# Minibinder substitutions against a polymerase beta nucleotidyltransferase domain-containing protein

Target sequence: MKSKSTVYESSLELLKDVARDVFKGENVTVILFGSRGRGDYLETSDMDVGILSKGEVDKSKITLFRERIENSNMPYKVDVVDLSQASKEFTQVVLKEGVIIWES

Starting minibinder: SAGMTPEERKRRAKELIIEITRVADYIEEPEELEDPDYEGMTRAELERELERLLSELYDVAGAEGFKDFYESFFKESELYEFIKDLDERKRQ

The two are predicted to dock like this:
Amino acid sequence: MKSKSTVYESSLELLKDVARDVFKGENVTVILFGSRGRGDYLETSDMDVGILSKGEVDKSKITLFRERIENSNMPYKVDVVDLSQASKEFTQVVLKEGVIIWES
Amino acid sequence: SAGMTPEERKRRAKELIIEITRVADYIEEPEELEDPDYEGMTRAELERELERLLSELYDVAGAEGFKDFYESFFKESELYEFIKDLDERKRQ
């Protein structure tokens, strides 16, 4: 099991807090994937975040999520993917490798 | 600094925050992280680079923006006292 920096842990808490605030009342799952989701990251790795919705989601909420993170002091680059617009194959990889960090 | 718009200042602050975090993470987890930019650097050399970046962030973000950053992300870090000591020196 790899140790995680305290800065990374605080950053993850910020990500969870923003997801909770933005997606309150929506039916979505927020998934950390890529190297951060697998736990084999380098310090320079982006945080790859997938938004999985069941049914319709207000797309302006995904934009708001990106904006809230960009306007914060988040100390890692965050790449947000709307999985409703991704291929089924990519979505399956995200679900296989990712870790759920927030769910409505 | 002269001529920077609020947007340019925000962008520079973000760049610094990301780089500060790269250095800090490497200092804290050298066996877990690989970063060719820092290979071969001593702890003292890394701390000097960190201090340089933090000092620039202070200048760009101002005293309150600087404090908001490290209190939000570094409060539980082993580097917290290092950063707080820098903050106190800059305020004098």

All structures and binding outcomes here were computed, so none should be taken as a measurement.

## Helices 1 and 3 and the loop after helix 3

The first trial, S77→M, was a predicted loss against the starting design, the initial incumbent. This loop serine only grazed target T6, and the methionine variant could not be placed reliably on the target. So faint a contact does not explain the loss.

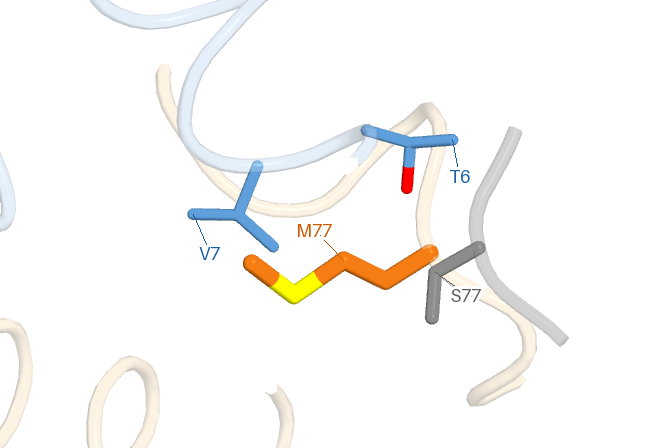
S77→M overlaid on the earlier pose near target T6 and V7, with the old side chain gray, the new one orange and target residues blue. Throughout, dashed lines are the polar contacts of just the one model drawn; the discussion ignores those that don't recur across predictions.

The K14→L variant's affinity was estimated to be far lower than the incumbent's. From helix 1, the lysine had donated a hydrogen bond to the backbone of target M74. A leucine side chain cannot do that, which may be why no dependable binding arrangement emerged.

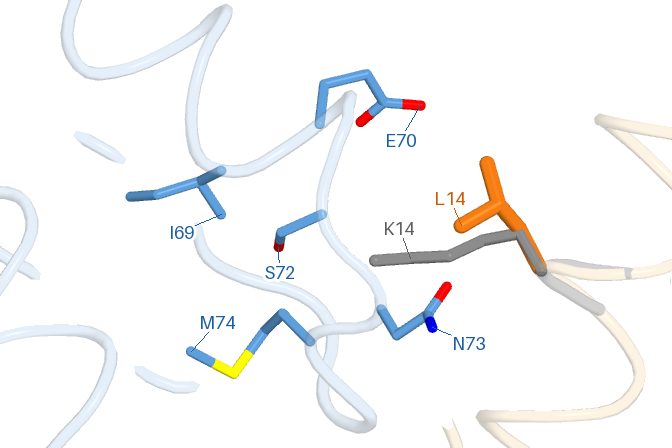
K14→L overlaid on the earlier pose, with target I69, E70, S72, N73 and M74.

S72→Q brought a predicted affinity gain and was carried forward. On helix 3, the serine had brushed target S10, while glutamine also lightly reached target L14 and N73. Its extra length may have helped, although the touches were faint and, elsewhere, binder E29 and F73 stopped packing against target K4 and S11, respectively.

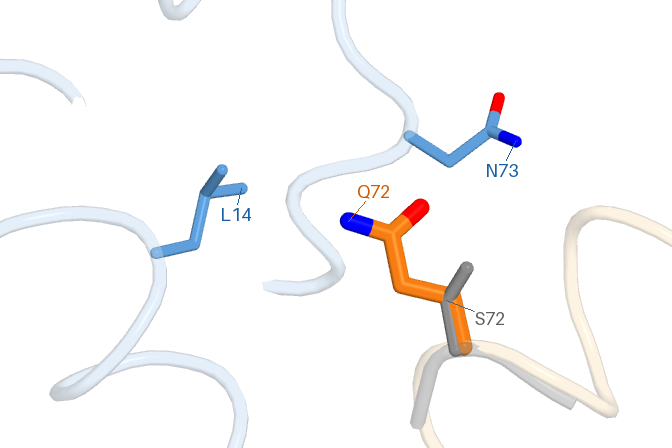
S72→Q beside target L14 and N73.

When S77→M was tried on this new incumbent, predicted affinity fell. The serine now made a backbone hydrogen bond to target T6, and the variant again lacked a trustworthy pose. Methionine has the same backbone atoms, so any effect on that bond would presumably be indirect, perhaps through loop shape.

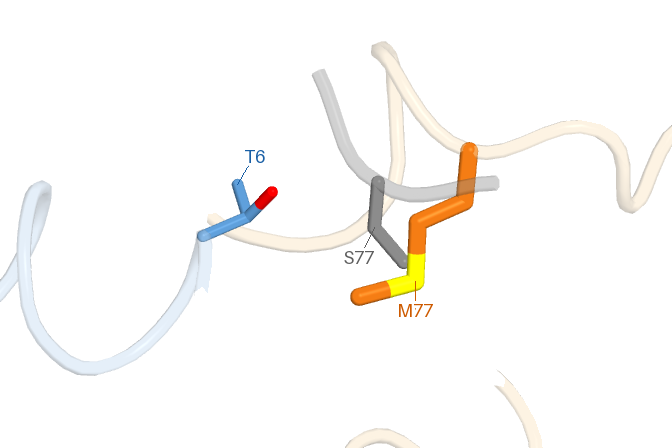
S77→M beside target T6.

## Loops near the target's N-terminus

With E29→F in place, modelled binding was about the same as for the incumbent. The loop glutamate had skimmed target S3 and K4, whereas the ring rested against target S5 and E43. Binder E32 also ended up near target E43, and repulsion between those acids may have offset the new packing. E29 stayed.

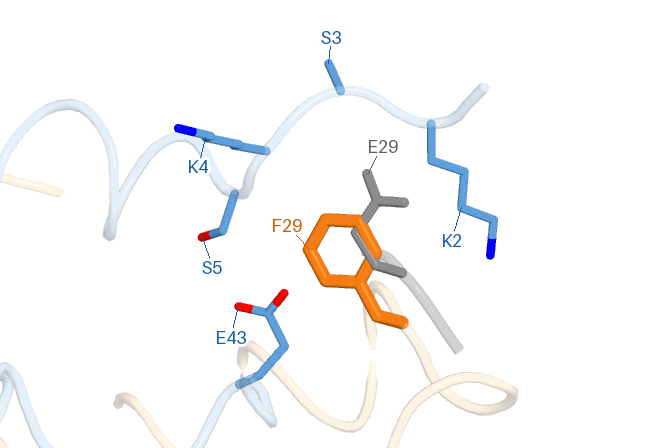
E29→F with target K2, S3, K4, S5 and E43.

The predicted outcome for E76→G was a wash, leaving the incumbent unchanged. This loop glutamate had lain against target T6, which glycine hardly reached. Neighboring binder S77 settled against T6 instead, possibly making up the difference.

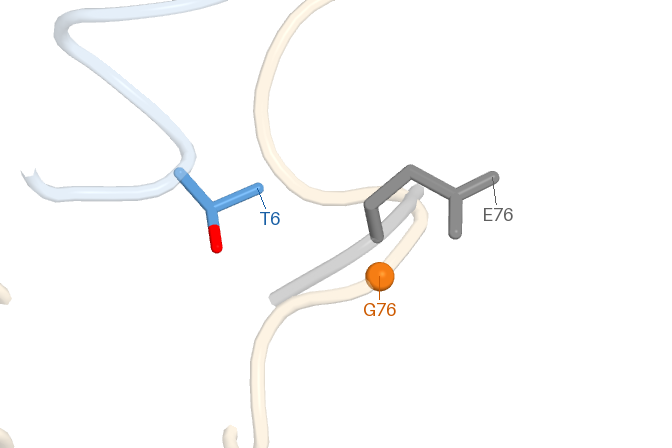
E76→G beside target T6.

## Helix 3 opposite target N73 and P75

For F73→Q, affinity was estimated to be far below the incumbent's. The binder's phenylalanine had nestled among target S10, L14, N73 and P75, and the glutamine variant had no convincing bound position. A flexible, polar amide was probably a poor replacement for the ring's broad nonpolar face.

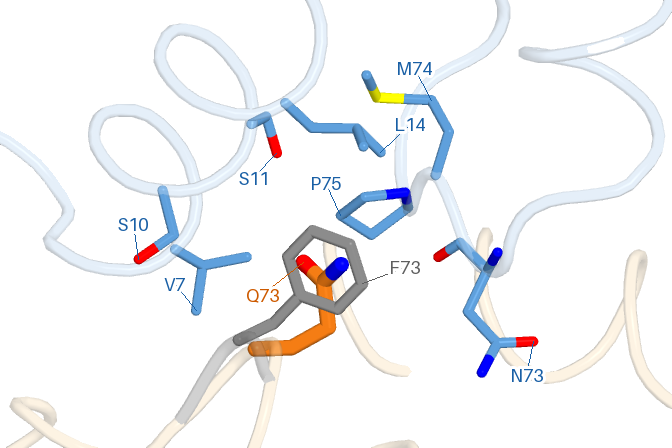
F73→Q overlaid on the earlier pose, with target V7, S10, S11, L14, N73, M74 and P75.

F73→W gave a large predicted affinity loss, also without a reliable pose. Tryptophan is aromatic but bulkier than the phenylalanine that had lain against target L14 and P75. Together, these trials suggest that the site selects for size and shape as well as nonpolar character.

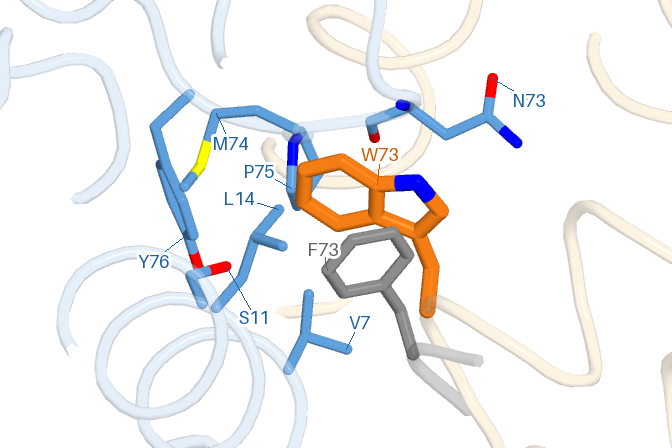
F73→W overlaid on the earlier pose, with target V7, S11, L14 and N73 through Y76.

## Helix 1, its following loop and the edge of helix 3

For E29→H, computed affinity fell relative to the incumbent. The glutamate's light touch on target S3 and K4 disappeared, and histidine found no lasting partner. Removing a negative charge near target K4 may have carried a cost that phenylalanine had repaid through packing and histidine did not.

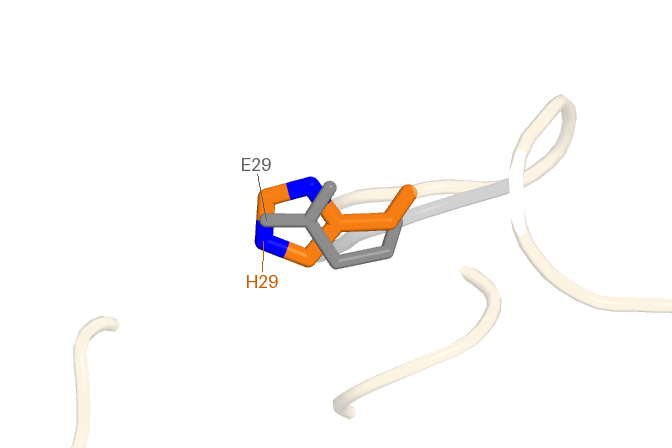
E29→H with the old binder overlaid on the new pose and no target residue near enough to draw.

With T21→F in place, predicted binding was far weaker than for the incumbent. This helix 1 threonine had sat against target P75 and Y76, and the variant's placement was uncertain. A phenyl ring likely needed more room than that spot offered.

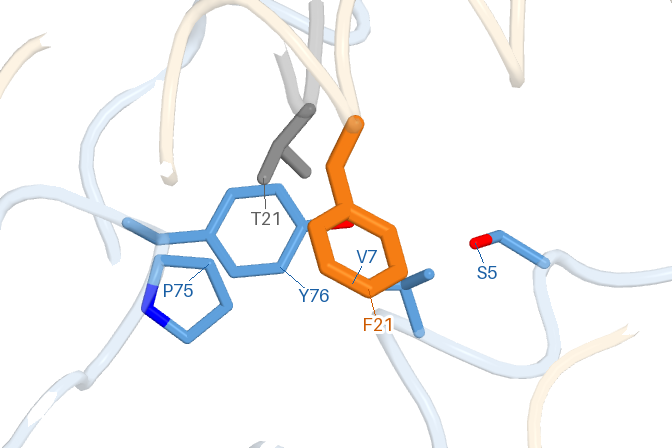
T21→F overlaid on the earlier pose, with target S5, V7, P75 and Y76.

Q72→E came out as a predicted loss against the incumbent. Glutamine had made glancing contact with target S10, L14 and N73, while the glutamate variant yielded no credible complex. The two side chains are nearly the same size, which points to the added charge or the missing hydrogen bond donor.

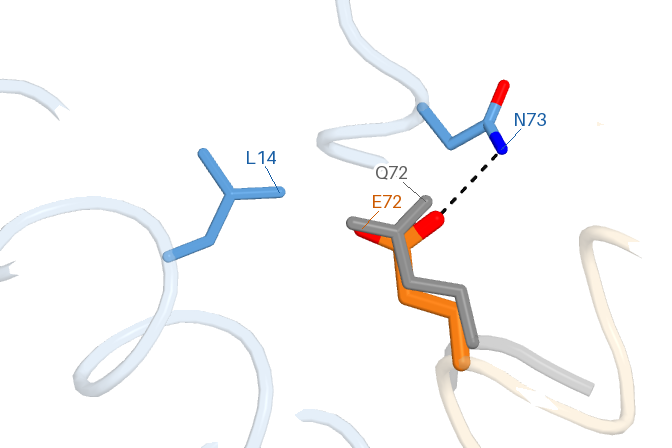
Q72→E beside target L14 and N73.

## Around target E43

The E32→Q variant's affinity was estimated to be close to the incumbent's, and it was not kept. The loop glutamate had no persistent target contact, whereas glutamine leaned on target E43. The close approach of binder D25 to that same acid also disappeared. Both changes look favorable, so the contacts do not explain the tie.

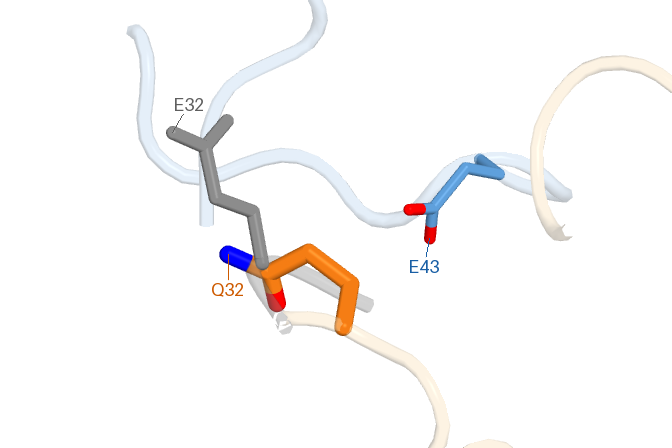
E32→Q near target E43, with the old binder overlaid on the new pose.

D25→L produced a large predicted affinity gain and became part of the incumbent. On helix 1, the aspartate had hydrogen-bonded to target Y76 but pressed its negative charge against target E43. Leucine fitted against target E43, T44 and Y76, so relief of repulsion plus nonpolar packing probably outweighed the lost bond.

Other contacts shifted too. Binder K14 gained a hydrogen bond to the backbone of target I69, binder F73 traded target L14 for S11, and binder T21 lost its packing with target Y76.

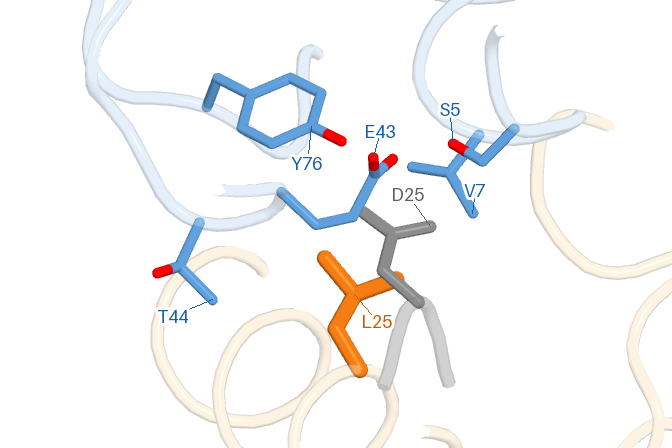
D25→L with target S5, V7, E43, T44 and Y76.

## Helix 1 along the target's S72–K77 loop

For I17→R, predicted affinity rose, and the substitution was carried forward. Isoleucine had rested on target N73 and P75. Arginine kept the N73 contact and hydrogen-bonded to the backbone of target S72, a plausible use of its long stem and donor-rich tip.

Meanwhile, binder K14 exchanged its hydrogen bonds to the backbone of target I69, S72 and M74 for a salt bridge with target E70, and binder I18 met target K77. The gain may reflect this whole rearrangement.

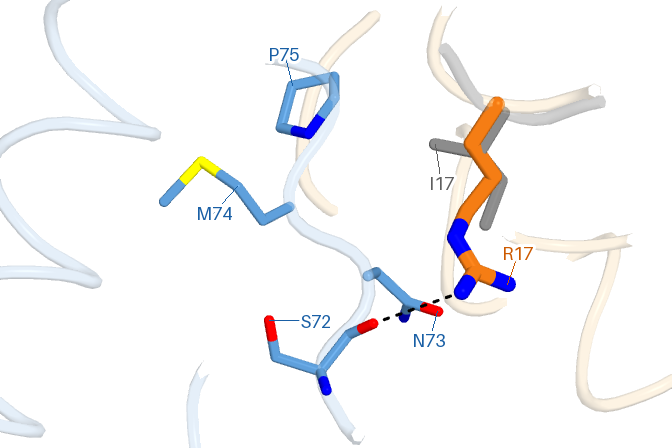
I17→R with target S72, N73, M74 and P75.

## Side chains facing target L42–T44 and V7

With L33→W in place, modelled binding was far weaker than for the incumbent. The loop leucine had covered target L42 and E43, but tryptophan retained only E43. The rigid, larger ring apparently could not reproduce the nonpolar fit between the two leucines.

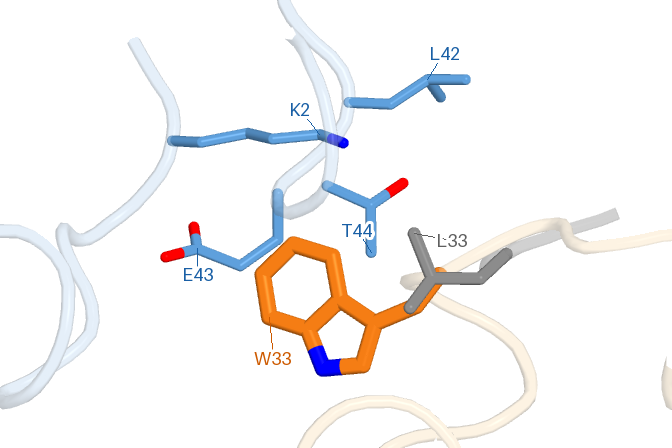
L33→W with target K2, L42, E43 and T44.

The computed outcome for L25→F was a loss against the incumbent. Phenylalanine kept leucine's contact with target E43 but gave up T44 and Y76, and binder L33 came away from target L42. Binder I18 picked up target P75, seemingly too little to compensate for a poorer fit around the ring.

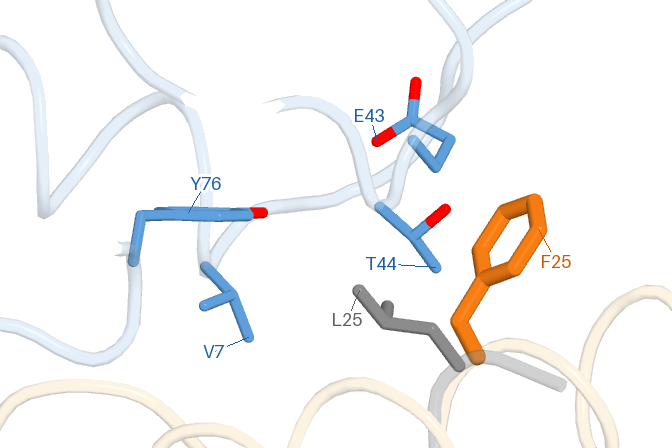
L25→F with target V7, E43, T44 and Y76.

The F74→D variant's affinity was estimated to be far lower than the incumbent's. This loop phenylalanine had lain over target V7, and the aspartate variant could not be positioned with confidence. A short, charged side chain probably offered little to that nonpolar surface.

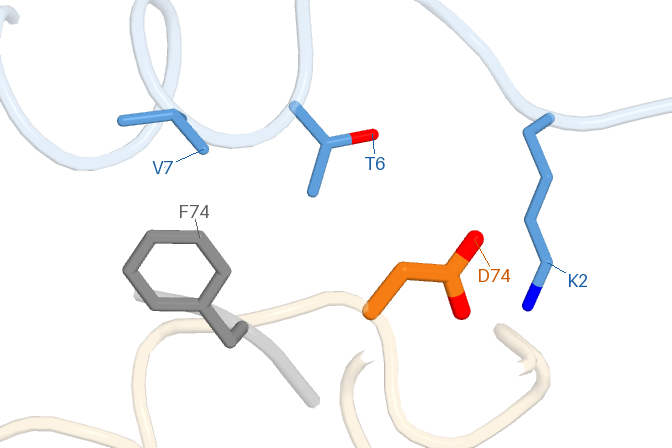
F74→D overlaid on the earlier pose, with target K2, T6 and V7.

## The whole interface

The best design combined S72→Q, D25→L and I17→R. It was predicted to bind far better than the start, with a confidently modelled interface.

Final sequence: SAGMTPEERKRRAKELRIEITRVALYIEEPEELEDPDYEGMTRAELERELERLLSELYDVAGAEGFKDFYEQFFKESELYEFIKDLDERKRQ

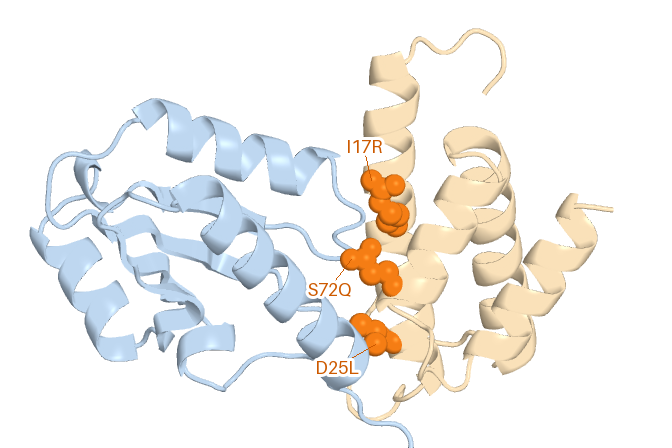
The final complex, with the target pale blue, the binder pale orange and side chains that differ from the start as orange spheres.

The predictions favor nonpolar side chains of the right size: binder F73 against target S10, S11 and N73 through P75, binder F74 on target V7, binder L25 against target E43, T44 and Y76, and binder L33 on target L42 and E43. They also favor a compact residue such as threonine at binder position 21, beside target P75.

Along target E70 through N73, the preferred partners are long and polar. In the final model, binder K14 formed a salt bridge with target E70, binder R17 bonded to the backbone of target S72, and neutral binder Q72 hydrogen-bonded to target N73. Binder loop positions 29 and 76 looked more forgiving, though no substitution there helped.

On the binder, the predictions argue against acids at 25, 72 and 74, oversized rings at 21, 25, 33 and 73, glutamine at 73, leucine at 14, histidine at 29 and methionine at 77.